# Substitutions in a minibinder against LAMTOR3

The target was Ragulator complex protein LAMTOR3 from Heteroscleromorpha.

Target sequence: MDEGLQAVLKKHLHLVDGLRCISVSDRDGVQIVEVHTDHFPTGVIKPIFMGTFAIASEQASKLGVGKNTSIISYYSGYQVIQFNYLPFVLTFIADSKSNTGMLYSLEEDLRDPIGHLQAAVSVP

Starting minibinder: SREAILNFGRSLARRYGESSPTVRLFREDGKLYIEIRLRNEDGKPSDVDEIILFLAFDAEDDALQ

Predicted structure:
């Protein structure tokens, strides 16, 4: 199965009502792979906020309360959920009404594909 | 410490345009969350009215009280 991460993400995009975009980026916010629904407007999230996750997550993990695993940002019309898969970041962008719990369940399904990507970077 | 968490919340709020953040800690299902509410009281950004952030943690057994 070497069809690539994009095909996997595209299949998962339609499993949760209101999910508009699934993106995998590096720690600087540089996009590796992205899928989105038709008419998903560009610039929903300001670029500076896309690059903030790695810094915020690392700082949060130093607070003595455990490792930060995800950050949810709720805006008036959208929610953005970013998951710590450093050196990669998995990002969901969904309608604010979308079921956040189902989005977390979807993340579990993507763990293996993203884990393979992490392993490819860390080993030879 | 609680002070470190408050300072973190202020620092993160500054990245979002220096609103006056409200920072809370709470537990749910044995996991710790930090909630940060950002209000656009004095800011000029027209695109950001209200932002609510939740940071989830893989808390240890001895998580913050």
């Amino acid at each position: 199965m070497d069809e690539g991460l994009q095909a996997v993400l595209k299949k998962h995009l339609h499993l949760v009502d209101g999910l508009r975009c699934i993106s995998v980026s590096d720690r600087d916010g540089v996009q590796i792979v992205e899928v989105h629904t038709d008419h998903f407007p560009t610039g929903v999230i300001k670029p500076i906020f896309m690059g903030t996750f790695a810094i915020a997550s690392e700082q949060a993990s130093k607070l003595g309360v455990g490792k930060n695993t995800s950050i949810i940002s709720y805006y008036s019309g959208y929610q953005v959920i970013q998951f710590n898969y450093l050196p990669f970041v998995l990002t969901f962008i969904a309608d604010s009404k979308s079921n956040t719990g189902m989005l977390y369940s979807l993340e579990e399904d993507l763990r293996d594909p993203i884990g393979h990507l992490q392993a490819a970077v860390s080993v030879p | 410490s609680r002070e470190a968490i408050l300072n973190f919340g202020r620092s993160l709020a500054r990245r979002y345009g220096e609103s006056s953040p409200t920072v809370r800690l709470f537990r749910e299902d044995g996991k710790l969350y930090i909630e940060i509410r950002l209000r656009n009281e004095d800011g000029k950004p027209s695109d950001v009215d209200e932002i609510i952030l939740f940071l989830a943690f893989d808390a240890e057994d001895d998580a913050l009280q």

All structures and binding outcomes described here were predicted by computation, and none was measured.

## p.Ile5Thr, p.Asp47Asn, p.Ile52Thr and p.Phe54Leu

We begin with four binder positions. Helix residue Ile5 rested on target Leu63, while loop residue Asp47 had no steady partner. In the third strand, Ile52 and Phe54 made backbone hydrogen bonds to target Tyr74 and Ile72, respectively, and Phe54 packed against both.

This candidate matched the starting design in silico and was set aside. Thr52 picked up the packing against target Tyr74 that Leu54 lost, and Thr5 only grazed target Leu63. The backbone bonds survived, so gains and losses may have cancelled.

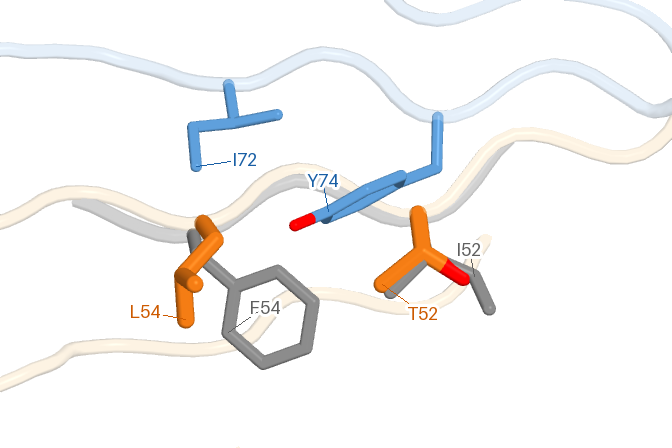
Substitutions p.Phe54Leu and p.Ile52Thr, with old side chains gray, new ones orange, and target Ile72 and Tyr74 blue. In every panel, a dashed line is a polar contact in that particular model; some don't hold up in repeat predictions, and the text doesn't count them.

## p.Tyr33Trp, p.Ile52Thr and p.Phe54Leu

The same two strand substitutions returned, now alongside a replacement for Tyr33, a second-strand binder residue without lasting target contact.

The candidate outperformed the start in silico and became the current lead. Trp33 reached target Ile72 and Tyr104, while Thr52 and Leu54 both met target Tyr74. The larger ring plausibly buried more nonpolar surface, although it was never tested alone.

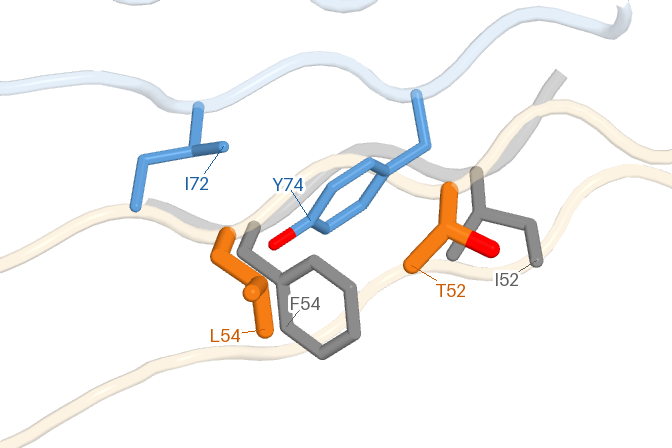
Substitutions p.Phe54Leu and p.Ile52Thr beside target Ile72 and Tyr74.

## p.Leu54Val and p.Asp58Tyr

Binder Leu54 lay against target Ile72 and Tyr74, and Asp58 paired its backbone with target Lys67.

Replacing both gave a candidate that underperformed the current lead in silico. Val54 no longer reached target Tyr74, and Tyr58 touched target Thr69 but lost the backbone bond. Either loss could have loosened the strand pairing.

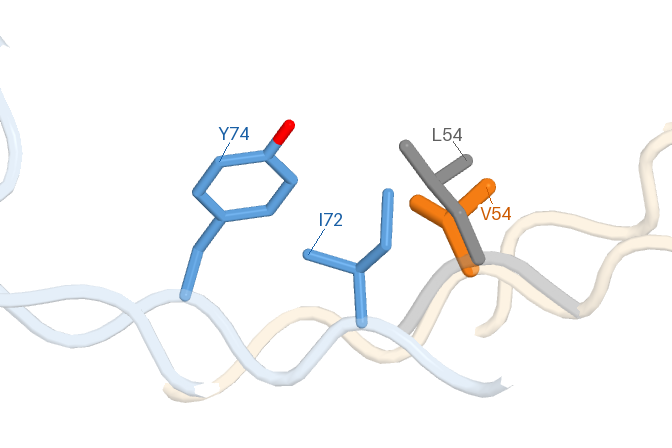
Substitution p.Leu54Val beside target Ile72 and Tyr74.

## p.Leu12Asn, p.Asp58Glu and p.Asp62Ser

Here binder Asp58, the partner of target Lys67, changed along with helix residue Leu12 and loop residue Asp62, which brushed target Ala56 and Gly64.

In silico, the combination underperformed. Glu58 kept the backbone bond and added packing, and contacts appeared elsewhere, but binder Phe8 lost target Leu63. A polar Asn12 may have unsettled the helix's nonpolar face.

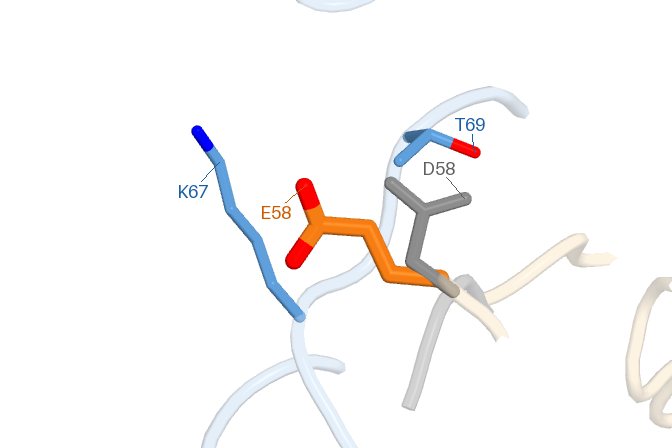
Substitution p.Asp58Glu with target Lys67 and Thr69.

## p.Leu54Arg and p.Asp62Gly

In the current lead, Leu54 spanned target Ile72 and Tyr74, while Asp62 skimmed target Gly64.

The candidate came out level in silico and was not kept. Arg54 retained the backbone bond and the packing against target Tyr74, suggesting that its long hydrocarbon stem partly stood in for leucine.

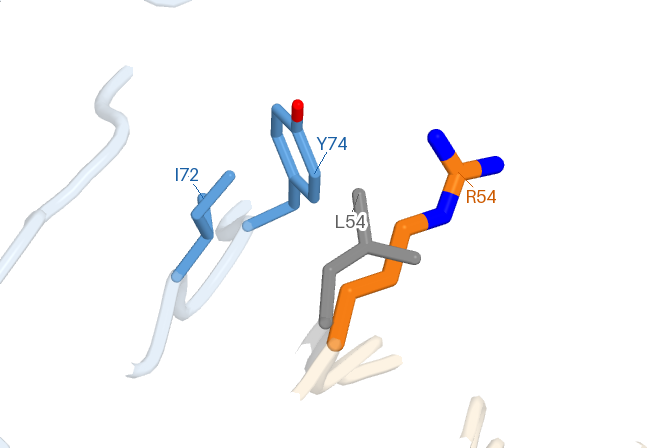
Substitution p.Leu54Arg with target Ile72 and Tyr74.

## p.Phe57Asp and p.Glu60Met

Binder Phe57, in the third strand, nestled among target Ala60, Val65, Gly66, Lys67 and Asn68. The binder's loop residue Glu60 grazed target Val65.

This pair underperformed by a wide margin in silico. No reliable binding arrangement emerged, perhaps because aspartate put a charge where a ring had been sheltered from water.

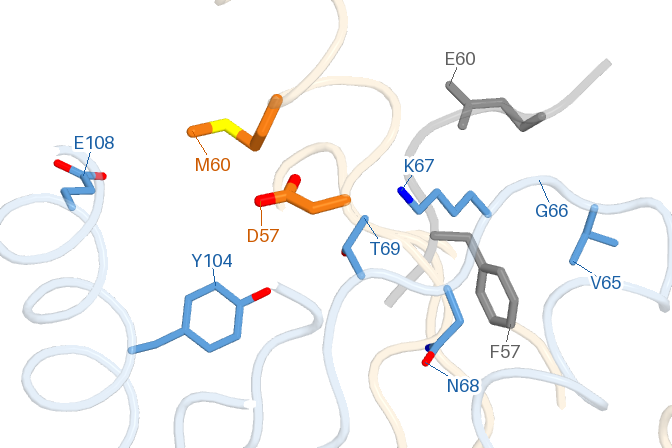
Substitutions p.Phe57Asp and p.Glu60Met laid onto the earlier design's pose, with target Val65 through Thr69.

## p.Ala4Met, p.Phe8Leu, p.Leu54Ala and p.Leu55Gln

On the binder helix, Ala4 brushed target Leu63, and Phe8 covered target Gln59, Ala60 and Leu63. On the strand, Leu54 met target Ile72 and Tyr74, and Leu55 met target Ile71.

The candidate underperformed heavily in silico and could not be placed with confidence. Trimming nonpolar side chains and making another polar probably weakened packing, but no single substitution could be blamed.

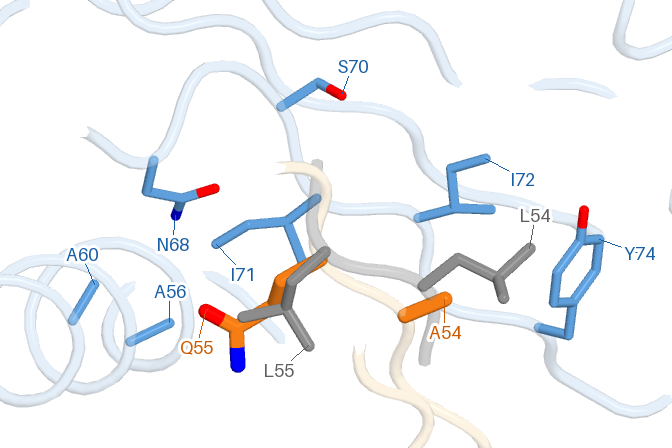
Substitutions p.Leu55Gln and p.Leu54Ala near target Ile71, Ile72 and Tyr74.

## p.Tyr16His and p.Phe57Asn

Binder Tyr16, on the helix, lightly touched target Tyr75, while Phe57 occupied the site between target Ala60 and Asn68.

The result was a tie in silico, so the current lead stayed. His16 remained peripheral. Asn57 kept much of the packing and hydrogen-bonded to target Asn68 and the backbones of target Ala60 and Gly66. A neutral amide apparently could compensate for the ring.

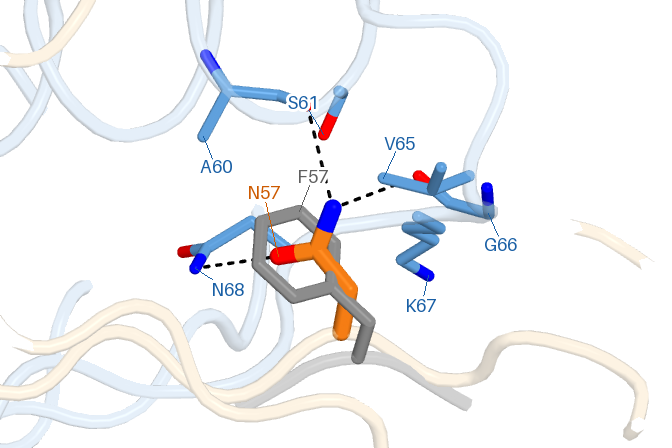
Substitution p.Phe57Asn among target Ala60, Gly66 and Asn68.

## p.Ile51Arg, p.Leu55Lys and p.Asp58Arg

Three positive side chains entered the binder's third strand, where Ile51, Leu55 and Asp58 had engaged target Tyr75, Ile71 and Lys67, respectively.

In silico, this candidate underperformed severely, leaving its position on the target uncertain. Burying charges in place of nonpolar contacts was a likely cost.

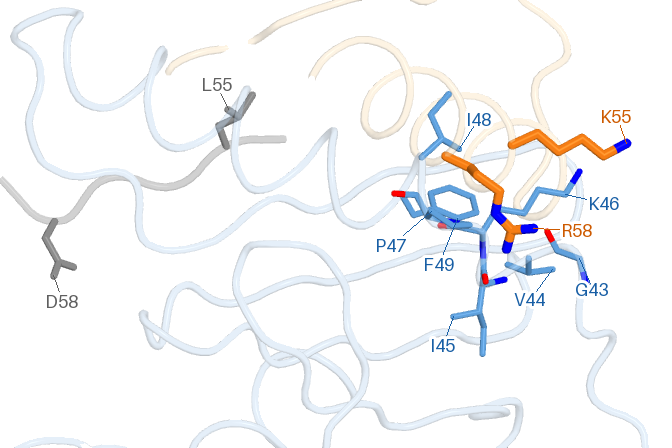
Substitutions p.Asp58Arg and p.Leu55Lys laid onto the earlier design's pose, with target Gly43 through Phe49.

## p.Lys31Tyr, p.Leu32Met, p.Ile51Phe and p.Phe57Leu

In the binder's second strand, Lys31 grazed target Tyr104 and Leu32 leaned on target Val65. Binder Ile51 met target Tyr75, and Phe57 sat beside target Ala60 and Val65 through Asn68.

These substitutions made no clear difference in silico and were dropped. Leu57 preserved the ring's contacts and Phe51 added target Phe49, but Met32 loosened, and Trp33 and Thr52 lost some packing. The exchanges seemed to balance.

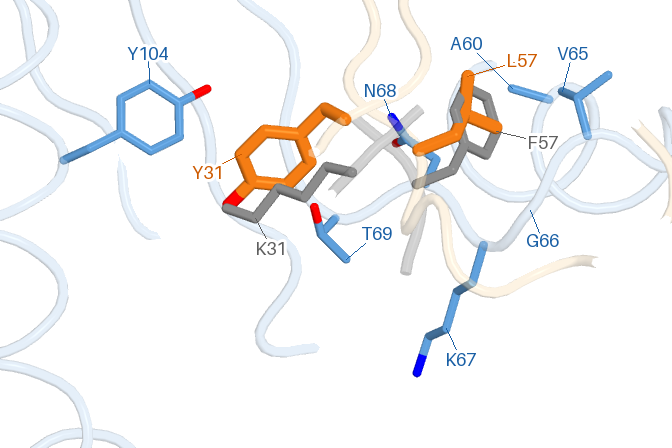
Substitutions p.Phe57Leu and p.Lys31Tyr with target Ala60, Val65, Thr69 and Tyr104.

## p.Phe8Asp, p.Leu12Ile, p.Arg15Ile and p.Glu60Ile

Back on the binder helix, Phe8 covered target Gln59, Ala60 and Leu63, and Arg15 lay against target Ile55. Binder Leu12 and Glu60 made glancing contacts with target Ala56 and Val65.

The candidate underperformed in silico and yielded no trustworthy complex. Charged Asp8 facing a largely nonpolar patch was a reasonable suspect, though an unproven one.

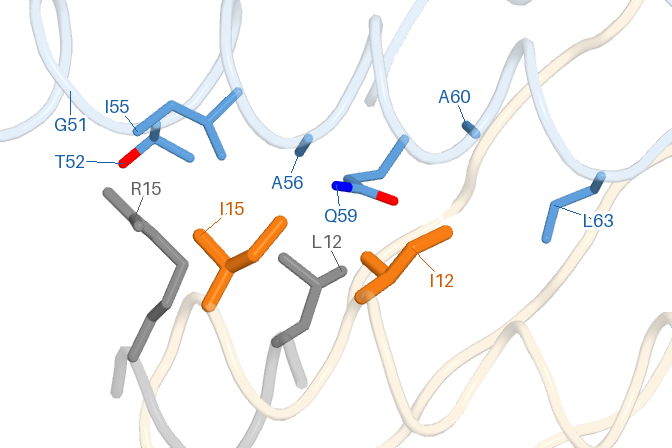
Substitutions p.Arg15Ile and p.Leu12Ile near target Ile55 and Ala56.

## p.Gly9Ala and p.Val48Glu

Neither Gly9 in the binder helix nor Val48 in a binder loop had a steady target partner.

Together, the substitutions outperformed the current lead in silico and were carried forward. Glu48 packed against target Tyr75 and hydrogen-bonded to both the backbone and side chain of target Ser76. That extension probably helped, although Ala9, still without contact, might also have steadied the helix.

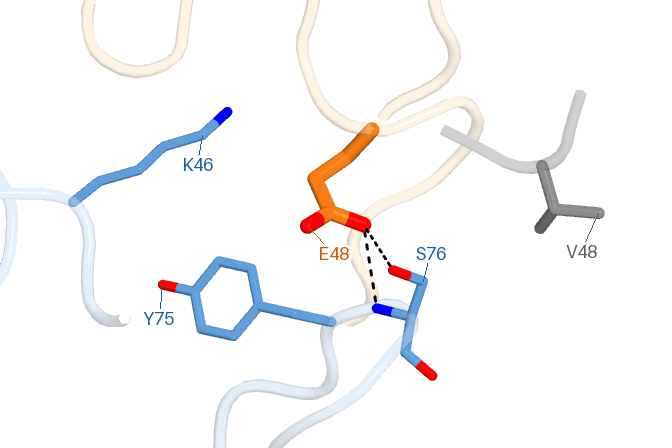
Substitution p.Val48Glu with target Lys46, Tyr75 and Ser76, the old binder laid onto the new pose.

## p.Ser20Val, p.Pro21Glu and p.Asp29Arg

Binder Ser20 and Pro21, in the first strand, and Asp29, in a loop, also lacked persistent target contacts.

This candidate outperformed in silico and took over as the current lead. The new residues stayed off the target, though binder Tyr16 gained a hydrogen bond to target Tyr75. Direct contacts did not explain the gain; adding valine and removing proline may have favored a regular strand.

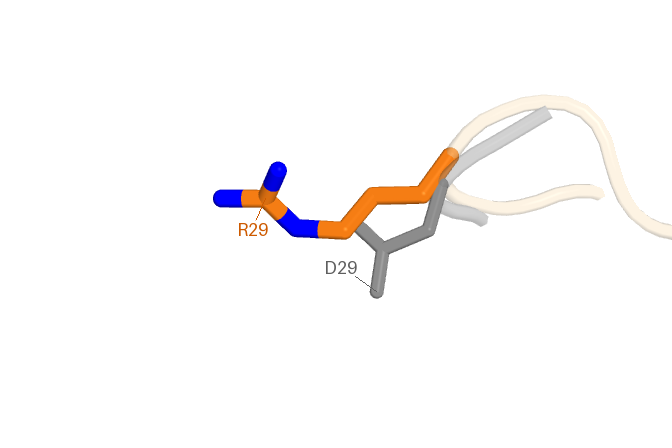
Substitution p.Asp29Arg, with no target residue close enough to draw.

## p.Asn7Asp, p.Tyr16Ala, p.Glu18Leu and p.Leu53His

Binder Tyr16 now contacted target Phe49 and Tyr75, and third-strand Leu53 rested on target Ser73. The binder's helical Asn7 and loop residue Glu18 had no steady partners.

In silico, the set outperformed the current lead and replaced it. Ala16 gave up its contacts, but His53 hydrogen-bonded to target Ser73, and binder Ser1 gained a backbone bond to target Leu63. Histidine plausibly suited the serine hydroxyl better, though its contribution was not isolated.

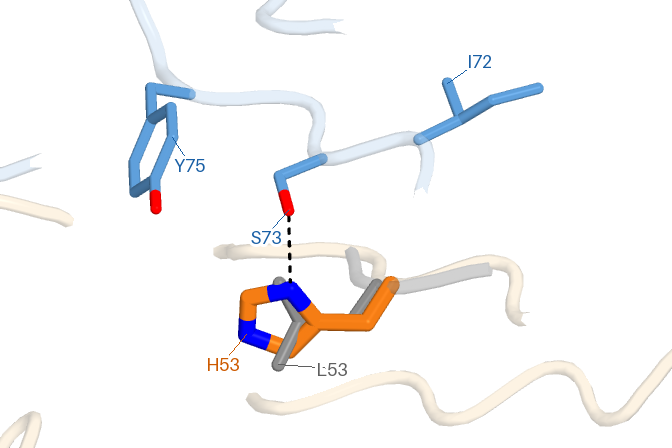
Substitution p.Leu53His beside target Ile72, Ser73 and Tyr75.

## p.Ser11Met and p.Glu60Pro

On the binder helix, Ser11 just reached target Gln59, while Glu60 by now had no stable contact.

The candidate drew level in silico and was left behind. Neither new side chain engaged the target, consistent with peripheral roles.

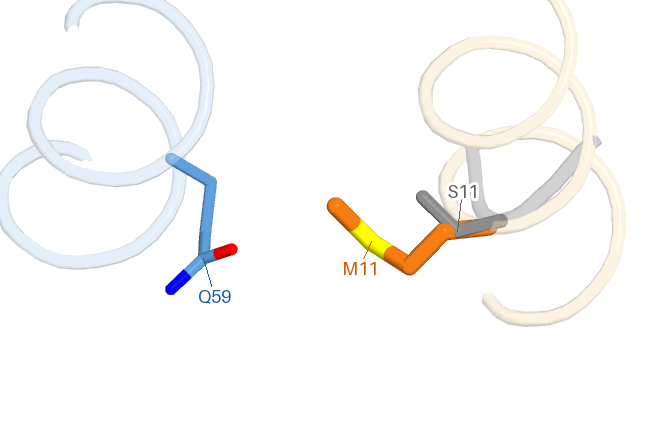
Substitution p.Ser11Met near target Gln59.

## p.Gly17Asp, p.Glu35Arg and p.Glu60Pro

Binder loop residues Gly17 and Glu60 and second-strand Glu35 all lacked regular target partners.

Performance in silico was essentially unchanged, and the current lead remained. The replacements made no steady contacts either. A hydrogen bond from binder Lys31 to target Tyr104 disappeared, apparently at little cost.

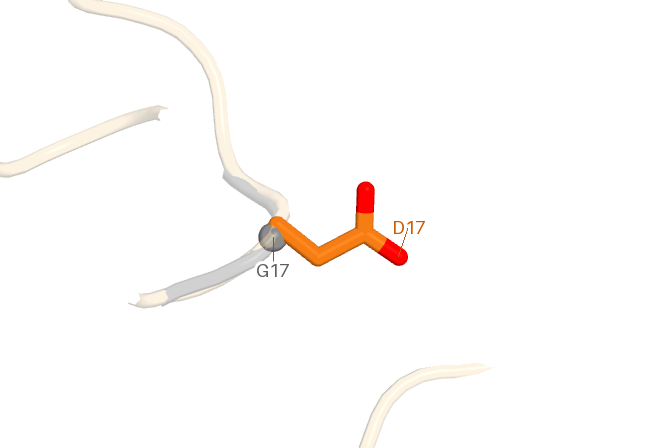
Substitution p.Gly17Asp, with no target residue near enough to show.

## p.Glu48Asp, p.Leu54Phe and p.Leu55Lys

Binder Glu48 held target Tyr75 and Ser76, Leu54 met target Ile72 and Tyr74, and Leu55 lay against target Ile71.

This candidate underperformed sharply in silico. Asp48 lost its hold, Phe54 and Lys55 only skimmed the target, and the backbone bonds at binder positions 54 and 58 vanished. Since Phe54 had paired normally at the start, the charged Lys55 or shorter Asp48 seemed likelier causes.

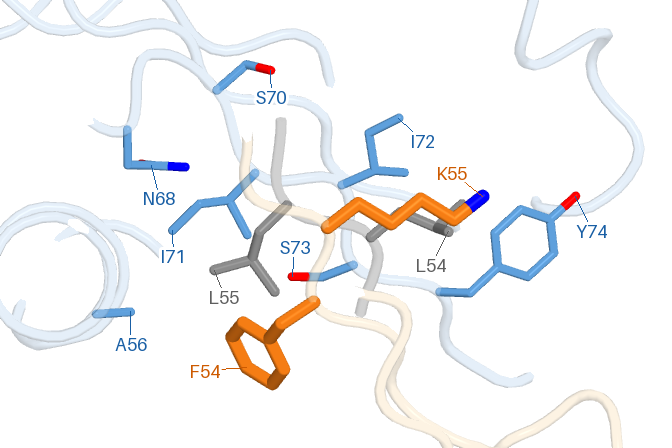
Substitutions p.Leu54Phe and p.Leu55Lys along target Ser70 through Tyr74.

## p.Phe8Leu, p.Glu48Ala, p.Thr52Val and p.His53Leu

Binder Phe8 covered target Gln59, Ala60 and Leu63, while Glu48, Thr52 and His53 hydrogen-bonded to target Ser76, Tyr74 and Ser73, respectively.

Against the current lead, the candidate underperformed in silico. Leu8 and Val52 preserved their contacts and the helix gained others, but the hydrogen bonds from binder positions 1, 48 and 53 were gone. Those polar losses probably outweighed the gains.

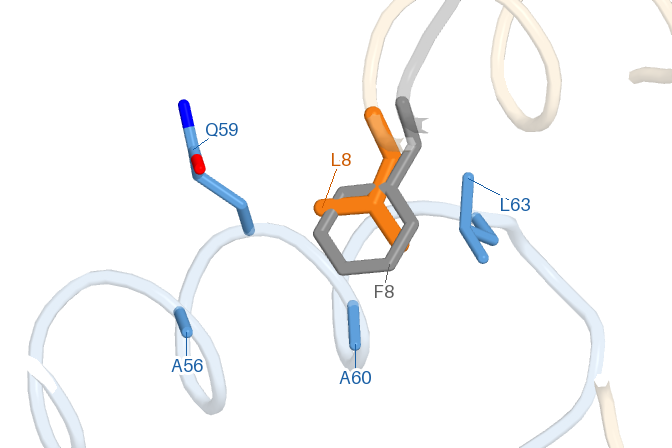
Substitution p.Phe8Leu against target Ala56, Gln59, Ala60 and Leu63.

## What the predictions favored

The best design was the candidate that added p.Asn7Asp, p.Tyr16Ala, p.Glu18Leu and p.Leu53His. It inherited p.Tyr33Trp, p.Ile52Thr, p.Phe54Leu, p.Gly9Ala, p.Val48Glu, p.Ser20Val, p.Pro21Glu and p.Asp29Arg. It far outperformed the start in silico, with a confidently predicted interface.

Final sequence: SREAILDFARSLARRAGLSVETVRLFRERGKLWIEIRLRNEDGKPSDEDEITHLLAFDAEDDALQ

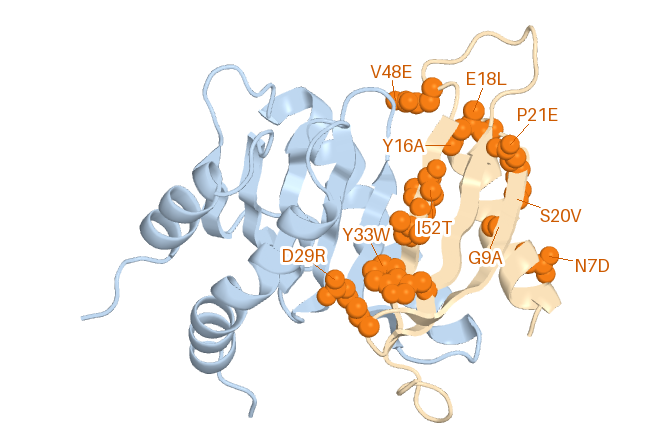
The final complex, with the target pale blue, the binder pale orange and side chains that differ from the start as orange spheres.

So what did LAMTOR3 want from a binder? The predictions favored a strand, binder positions 52 to 58, paired backbone to backbone with target Lys67 through Tyr74. Along it, they favored nonpolar Leu55 against target Ile71 and a side chain at 54 long enough to reach target Tyr74. Binder position 57 accepted phenylalanine, leucine or asparagine.

Around that strand, the preferred designs placed nonpolar residues at binder positions 5 and 8 against target Leu63, at 51 against target Tyr75, and a large aromatic at 33 against target Ile72 and Tyr104. They also gave target Ser73 and Ser76 hydrogen-bonding partners in binder His53 and Glu48.

The predictions argued against aspartate at binder positions 8 or 57, polar or charged residues at 55, and short side chains at 48 or 54. Because the substitutions always came in groups, each of these preferences remained an inference.